# Nanobody substitutions at the surface of an ArsR-type domain

The surface covered by the binder ran from a helix across neighbouring β-strands to a loop, and mixed aromatic, charged and small polar side chains. It belonged to an HTH arsR-type domain-containing protein from Halobacteriales, and the binder was a 124-residue nanobody (VHH). All structures and outcomes were computed; none was measured.

Target sequence: MVRDLADDAPELQDVLDALDDPACRRIIMELRDPMTARELADATDIPLSTLYRKLDMLSEASLVDERTEIREDGHHTSRYRITVESVNISLTDDREFDVSIDRPPETTDERLERLWTEVRKET

Starting nanobody: QVQLQESGGGLVQTGGSLRLSCKASGRDSYGFAYAWSRQAPGKQREFVASISGIGGTTYYSGSVKGRFTVSRDNAKETVYLQMNDLKPEDSAVYYCAAREDGSLSTYLDDYDYWGRGTQVTVSS

Predicted complex (target, then binder):
């Protein structure tokens, strides 16, 4: 049985709740590049605990994800990045609202980082 | 200013299970990362498990991996440690720790707040 990709799709209400929130929108606009929660809190002037609540809302809406770097020495760093280029809301033939999220294309920096990683693996 | 209170410790036979809880209070700790550590008599405090603030990424020491599960309920500001298949060498005082950064770490010095601990004793 093939796993249904809809299991990863956000609920319309979660997307609407996140986009209706001014702090969530400020976070989205600030995330040009991956940032830590502390960097985001500093850049947005949102208190850290509130910022975490907003990041949780954004993650539930599939608008942001977390990338965690786990080193063998035990130090970990988490960065958040935008996972949305556009949000599409449509009314289906069955008169139900549907939401879909288009992910941003891979950036040149991400492409180069991936390429450098693959080169190091081959050498 | 964040107070951490562990509970759920006690006496259990080898092979048994316990669930520890860590409740945060005092200051809003939503999104903090958490860790469990333990200290047996005459030994140094050692890392057990950690969980990140957002996304719930987890990490386990080799000695507990596969037997222990850390989880969290951000709304309740509570972290849990489910301990299964307990062994006498798991006997220790278990401590909860919290980190404002939200990123998990296995370096206990990275944690900002510490609880008073709860005793777990595993009899043979």
């Amino acid at each position: 049985m093939v796993r249904d990709l809809a299991d990863d799709a956000p609920e319309l209400q979660d997307v609407l709740d996140a986009l209706d929130d001014p702090a969530c929108r400020r976070i989205i606009m600030e995330l040009r590049d991956p940032m830590t929660a502390r960097e985001l809190a500093d850049a947005t002037d949102i208190p850290l605990s509130t910022l975490y609540r907003k990041l949780d809302m954004l993650s539930e809406a599939s608008l942001v994800d977390e990338r965690t770097e786990i080193r063998e020495d035990g130090h970990h760093t988490s960065r958040y990045r935008i996972t949305v280029e556009s949000v599409n809301i449509s009314l289906t033939d069955d008169r139900e609202f549907d939401v879909s999220i288009d992910r941003p294309p891979e950036t040149t920096d991400e492409r180069l980082e991936r390429l450098w990683t693959e080169v190091r693996k081959e050498t | 200013q964040v107070q951490l209170q562990e509970s759920g410790g006690g006496l259990v036979q080898t092979g048994g299970s316990l669930r520890l809880s860590c409740k945060a209070s005092g200051r809003d700790s939503y999104g903090f990362a958490y860790a469990w550590s333990r200290q047996a008599p005459g030994k140094q405090r050692e890392f057990v498990a950690s969980i990140s603030g957002i996304g719930g990424t987890t990490y386990y020491s080799g000695s507990v991996k596969g037997r222990f599960t850390v989880s969290r309920d951000n709304a309740k500001e509570t972290v849990y440690l489910q301990m299964n298949d307990l062994k006498p060498e798991d006997s220790a005082v278990y401590y909860c720790a919290a980190r404002e950064d939200g990123s998990l770490s296995t370096y206990l010095d990275d944690y900002d707040y510490w609880g008073r601990g709860t005793q777990v004793t595993v009899s043979s």

Numbering is sequential along each chain and follows no antibody scheme. All substitutions were in the binder, and each variant was built from and compared with the baseline, the best design up to that point.

## 1. p.Leu104Ile

Binder Leu104, in CDR3, rested against target His76. With p.Leu104Ile, the binder was predicted to grip about as well, and leucine stayed. Isoleucine touched target Thr68 and His76 and formed a main-chain hydrogen bond with the latter, but the two hydrophobic isomers appeared interchangeable.

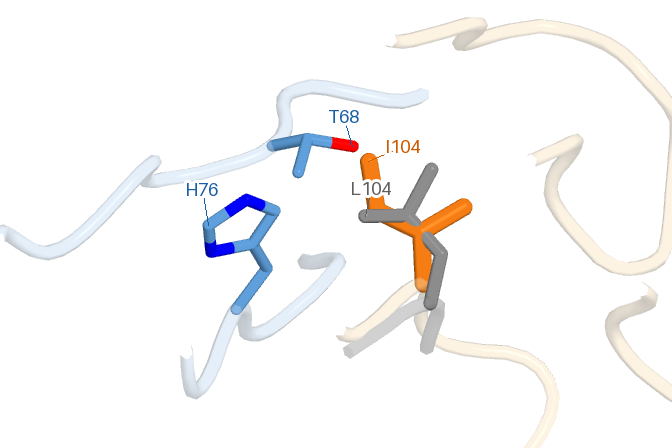
Close-up of p.Leu104Ile, with the old side chain in gray, the new one in orange, and target Thr68 and His76 in blue. Throughout, dashed lines are the polar contacts of just the one model drawn; a bond that most other predictions lack is treated as absent in the text.

## 2. p.Ser105Tyr

CDR3 Ser105 only grazed target Gly74, His75 and His76. The predicted effect of p.Ser105Tyr on binding was unfavorable, and it was dropped. The variant could not be placed reliably, perhaps because the ring needed too much room.

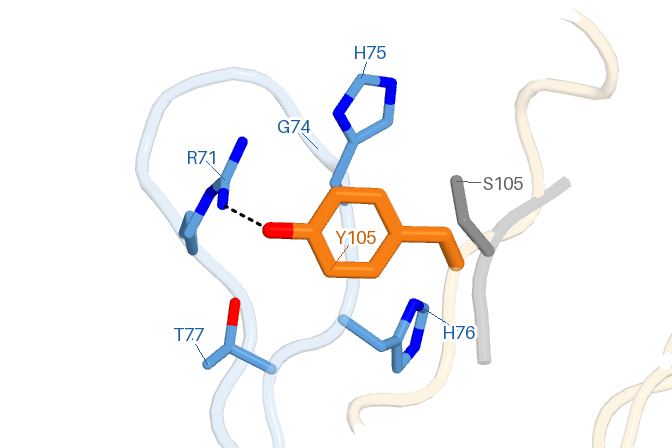
p.Ser105Tyr with target Arg71, Gly74, His75, His76 and Thr77.

## 3. p.Thr106Asp

CDR3 Thr106 hydrogen-bonded to the backbone of target Gly74. Relative to the baseline, p.Thr106Asp was expected to bind better, and it was carried forward. The pose shifted: aspartate lay against target His75 and His76, hydrogen-bonded to both, and paired main chains with His76. Binder Tyr59 also reached that histidine, while binder Asp110 lost its bond to target His75. A short polar side chain apparently suited this strand edge.

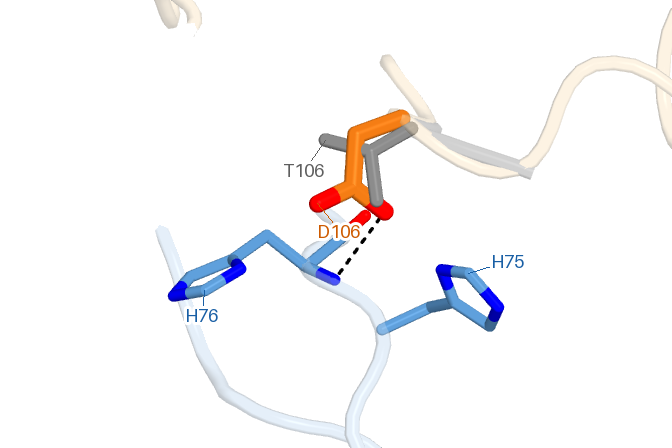
p.Thr106Asp with target His75 and His76, the old binder laid onto the new pose.

## 4. p.Asp106Ser

Binder Asp106 engaged both target histidines. The binder with p.Asp106Ser matched the baseline in predicted binding, so aspartate remained. Serine kept hydrogen bonds to target His75 and the His76 backbone, suggesting that charge was dispensable here. Elsewhere, a salt bridge from binder Asp110 to target Arg71 was lost, and one from binder Glu100 to target Arg38 appeared.

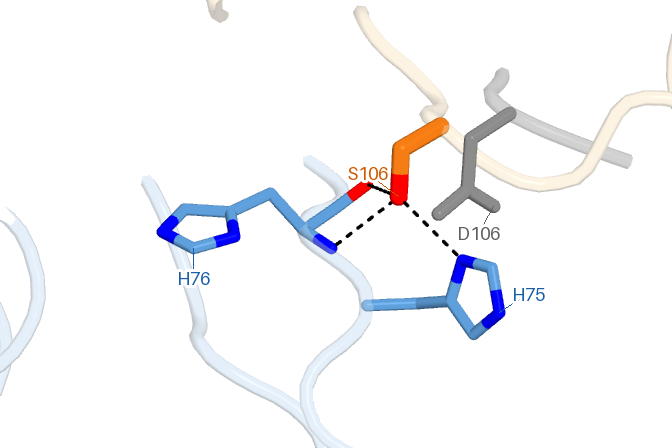
p.Asp106Ser with target His75 and His76.

## 5. p.Asp101Glu

CDR3 Asp101 made only slight contact with target Thr36, Ala37, Arg38 and Tyr52. With p.Asp101Glu in place, predicted binding was stronger, and this became the baseline. Glutamate lay against target Thr36 and hydrogen-bonded to the backbone of Ala37 and Arg38. The extra methylene probably let the carboxylate reach the free amide groups at the start of that helix.

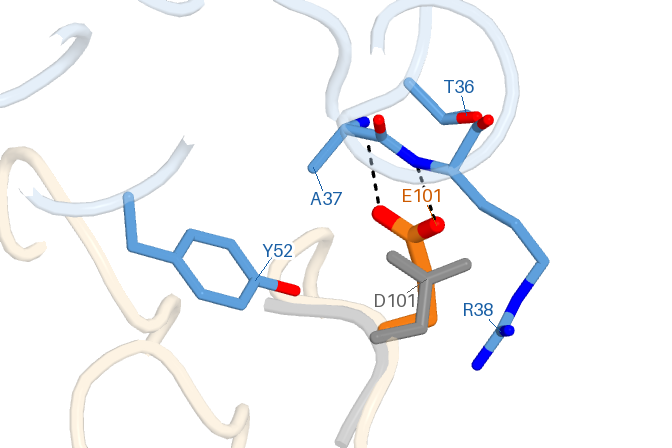
p.Asp101Glu with target Thr36, Ala37, Arg38 and Tyr52.

## 6. p.Ile54Thr

CDR2 Ile54 nestled among target Tyr52, Leu55, Asp56 and Tyr80. The computed effect of p.Ile54Thr on binding was strongly unfavorable, and isoleucine was kept. Threonine still touched target Tyr80 and gained a hydrogen bond to Glu66, but gave up the helix contacts. One polar bond seemed a poor exchange for that nonpolar cover.

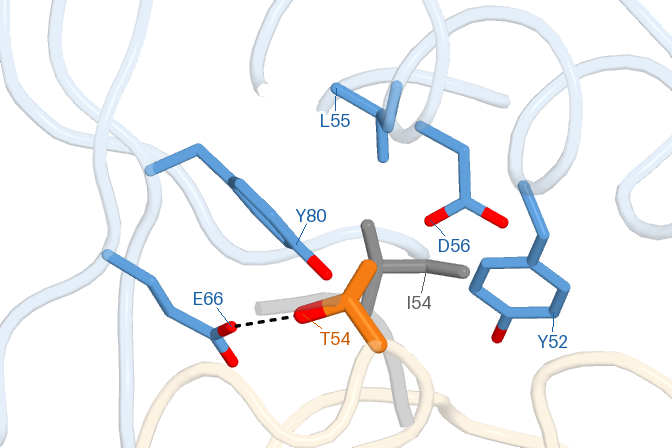
p.Ile54Thr with target Tyr52, Leu55, Asp56, Glu66 and Tyr80.

## 7. p.Asp106Tyr

Binder Asp106 was hydrogen-bonded to target His75 and His76. With p.Asp106Tyr, the modelled grip was far worse, and the variant was discarded. No dependable pose emerged; the ring may have been too large to let the two main chains meet.

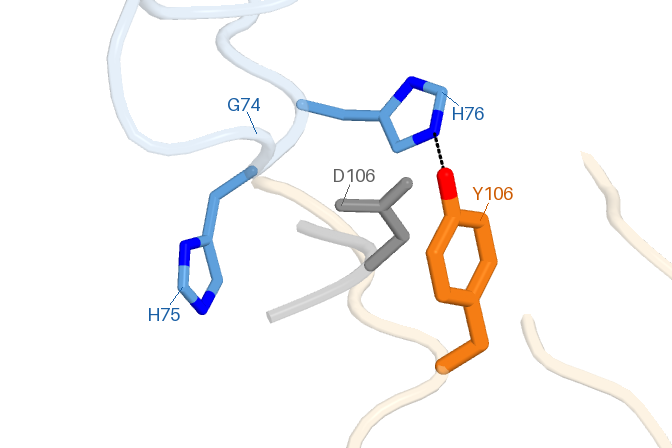
p.Asp106Tyr with target Gly74, His75 and His76.

## 8. p.Asp106Ile

The same histidine-bound aspartate was next replaced by isoleucine. The prediction for p.Asp106Ile was strongly unfavorable, leaving the baseline unchanged. The binder's position was uncertain. Unlike threonine, serine and aspartate, isoleucine offered no side-chain hydrogen bond, a plausible cause.

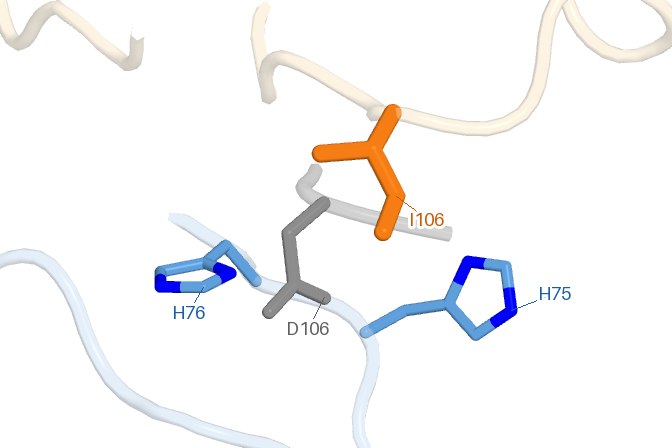
p.Asp106Ile with target His75 and His76.

## 9. p.Tyr59Asn + p.Tyr107Asp

CDR2 Tyr59 touched and hydrogen-bonded to target His76, while CDR3 Tyr107 leaned on target His75. Relative to the baseline, p.Tyr59Asn + p.Tyr107Asp was predicted to bind better, and both substitutions were retained. Binder Asn59 scarcely reached the target, whereas binder Asp107 kept the His75 contact and formed a salt bridge with target Arg71, despite the like charge of target Asp73 nearby. Binder Leu104 also paired main chains with target Ser78. The salt bridge may have helped, but neither substitution was tested alone.

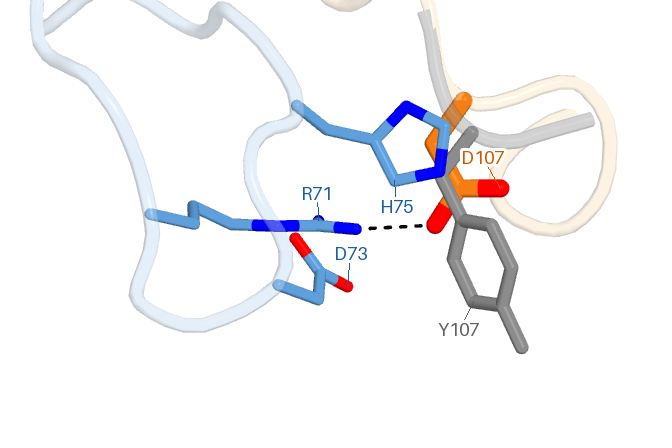
p.Tyr107Asp with target Arg71, Asp73 and His75.

## 10. p.Gly56Ser

CDR2 Gly56 brushed target Glu66. The binder with p.Gly56Ser fell far below the baseline in predicted binding and was set aside. Serine hydrogen-bonded to target Glu66, but binder Ile54 lost contact with target Tyr52, as did binder Glu101 with target Thr36. The loop may have needed a backbone shape that glycine adopts most easily.

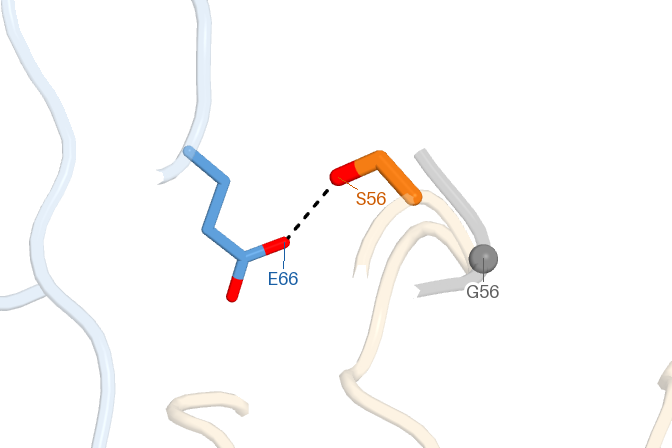
p.Gly56Ser with target Glu66.

## 11. p.Glu101Ile

Binder Glu101 touched target Thr36 and Ala37 and bonded to the backbone of Ala37 and Arg38. With p.Glu101Ile in place, expected binding was much weaker, and glutamate stayed. The complex could not be modelled with confidence, consistent with a hydrocarbon side chain being unable to accept those hydrogen bonds.

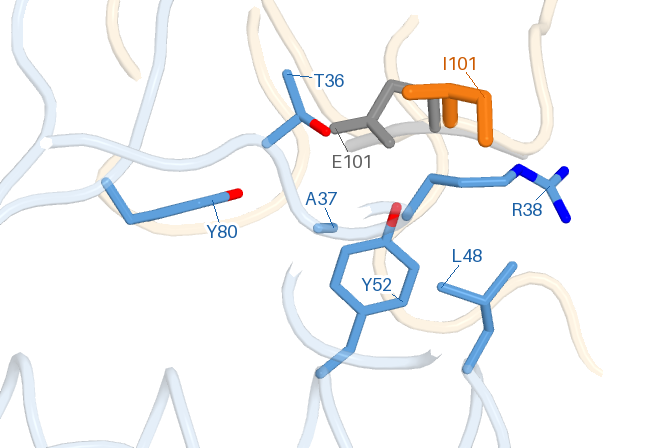
p.Glu101Ile with target Thr36, Ala37, Arg38, Leu48, Tyr52 and Tyr80.

## 12. p.Asp106Gly

Binder Asp106 met target His75 and His76 through both its side chain and its main chain. The computed effect of p.Asp106Gly was strongly unfavorable, and it was not adopted. No reliable pose was found. Smallness alone seemed insufficient, since glycine lacked a polar side chain and may also have loosened the loop.

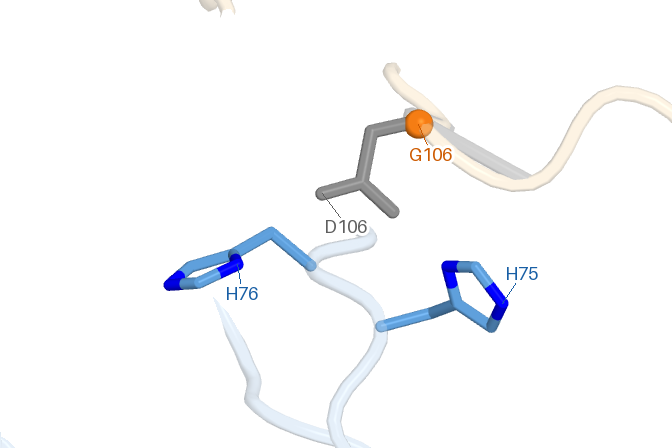
p.Asp106Gly with target His75 and His76, the variant laid onto the earlier design's pose.

## 13. p.Asp106Glu

Here the carboxylate beside target His75 and His76 was moved outward by one methylene. With p.Asp106Glu, the binder was predicted to grip far worse, and aspartate was retained. Its placement was again unresolved. Because neutral serine had been tolerated, length probably mattered more than charge.

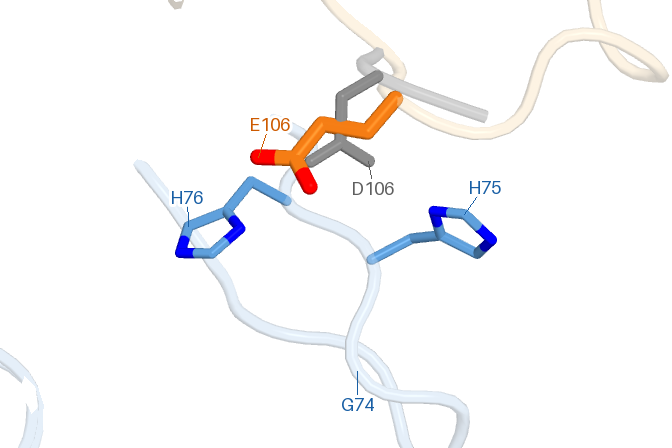
p.Asp106Glu with target Gly74, His75 and His76, the variant laid onto the earlier design's pose.

## 14. p.Ser105Gln

Binder Ser105 lightly touched target His76 and Thr77. The predicted effect of p.Ser105Gln on binding was strongly unfavorable, so serine remained. As with tyrosine, there was no trustworthy pose. Serine's sparse contacts did not explain this, although both results suggested limited space.

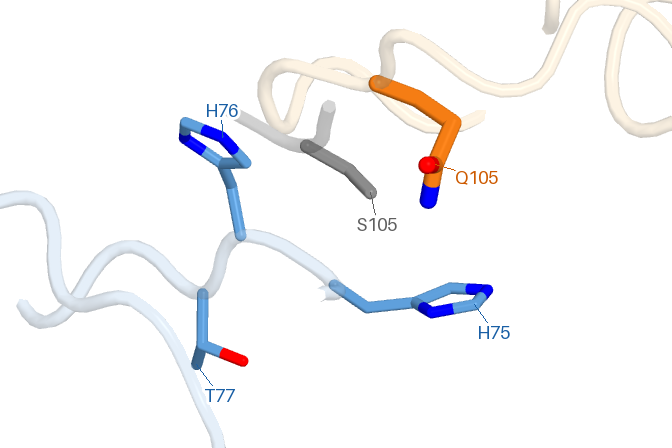
p.Ser105Gln with target His75, His76 and Thr77.

## 15. p.Ser52Pro

CDR2 Ser52 hydrogen-bonded to target Glu66. Relative to the baseline, p.Ser52Pro was expected to bind much worse and was rejected. The model gave no dependable arrangement. Proline removed the hydroxyl and restricted the backbone, either of which could have unsettled CDR2.

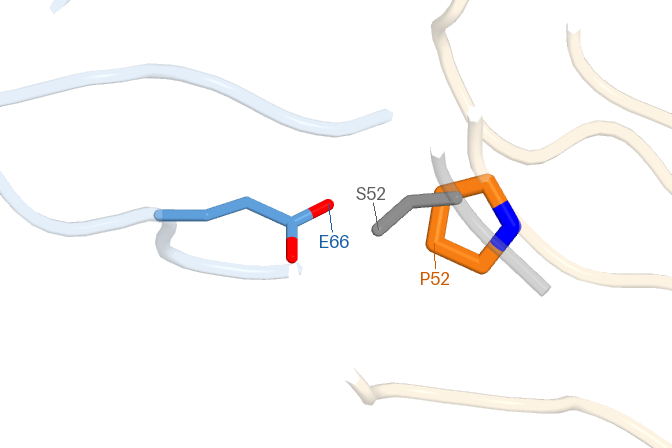
p.Ser52Pro with target Glu66.

## 16. p.Ser103Phe

CDR3 Ser103 hydrogen-bonded to the backbone of target Ser78. The binder with p.Ser103Phe was predicted to underperform the baseline by a wide margin and went no further. Its pose was uncertain; phenylalanine could not make that bond and probably crowded the strand.

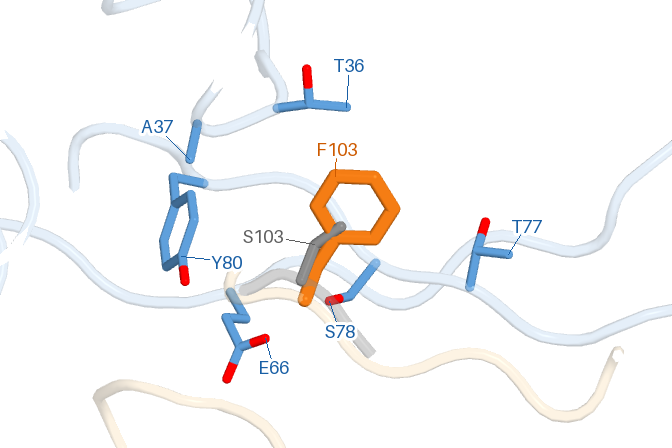
p.Ser103Phe with target Thr36, Ala37, Glu66, Thr77, Ser78 and Tyr80, the variant laid onto the earlier design's pose.

## 17. p.Gly55Trp

CDR2 Gly55 made glancing contact with target Ser59 and Glu66. With p.Gly55Trp in place, predicted binding was stronger, and this became the baseline. Tryptophan spread over target Ser59, Val64, Asp65, Glu66 and Tyr80 and hydrogen-bonded to Ser59, while binder Ile54 ceded its contact with Tyr80. The broad indole probably filled vacant space between helix and strands.

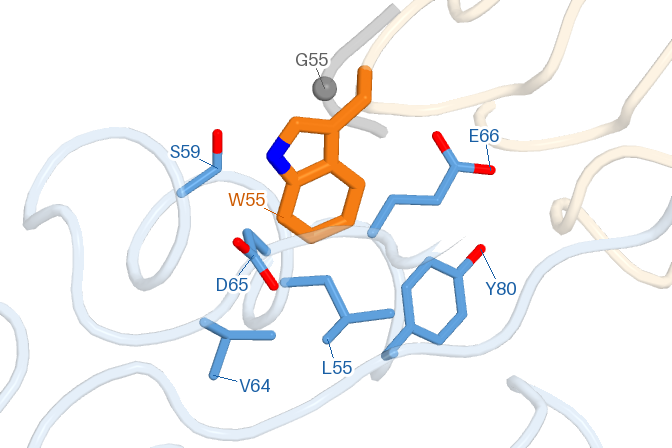
p.Gly55Trp with target Leu55, Ser59, Val64, Asp65, Glu66 and Tyr80.

## 18. p.Trp55Lys + p.Asp107Gly

Binder Trp55 covered that helix–strand junction, and binder Asp107 formed a salt bridge with target Arg71. The computed effect of p.Trp55Lys + p.Asp107Gly was strongly unfavorable, and neither was kept. Lysine lay against target Glu66 alone, glycine only skimmed target His75, and binder Arg99 came close to the like-charged target Arg71. Losing the aromatic cover and losing the salt bridge could both have contributed; their effects were not separated.

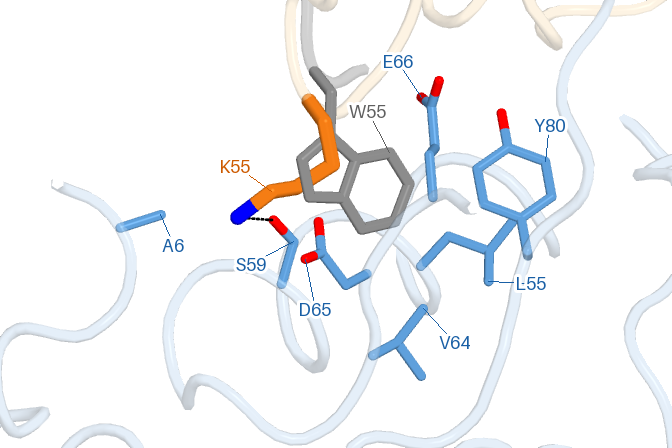
p.Trp55Lys with target Ala6, Leu55, Ser59, Val64, Asp65, Glu66 and Tyr80.

## Final design and the target's preferences

The best design overall was variant 17, carrying p.Gly55Trp + p.Tyr59Asn + p.Asp101Glu + p.Thr106Asp + p.Tyr107Asp. Its interface was modelled with confidence, and it was predicted to bind far better than the starting nanobody.

Final sequence: QVQLQESGGGLVQTGGSLRLSCKASGRDSYGFAYAWSRQAPGKQREFVASISGIWGTTNYSGSVKGRFTVSRDNAKETVYLQMNDLKPEDSAVYYCAAREEGSLSDDLDDYDYWGRGTQVTVSS

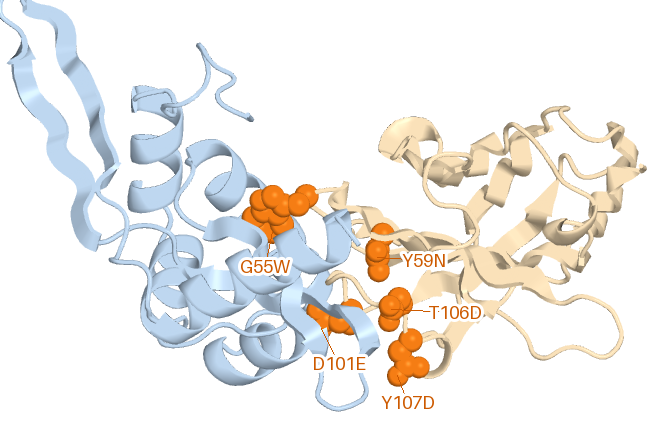
The final complex, with the target in pale blue, the binder in pale orange and side chains that differ from the start as orange spheres.

In CDR2, the predictions favored nonpolar bulk: Ile54 against target Tyr52, Leu55 and Asp56, and Trp55 between helix and strands. They also favored keeping binder Gly56 and Ser52, the latter bonded to target Glu66. Binder Asp28 and Tyr30 in CDR1 contacted the target helix around Arg53 but were never varied.

In CDR3, the predictions favored polar side chains of matched length: glutamate at 101 to reach the backbone of target Ala37 and Arg38, serine at 103 and 105, and aspartate or serine at 106 beside the target histidines. Leucine and isoleucine served equally at 104. Aspartate at 107, facing target Arg71, was supported only by paired substitutions.

The changes to avoid, according to the predictions, were larger residues at binder positions 103 and 105; long, bulky, nonpolar or absent side chains at 106; isoleucine at 101; proline at 52; and new hydrogen bonds from 54 or 56 that came at the cost of nonpolar contact.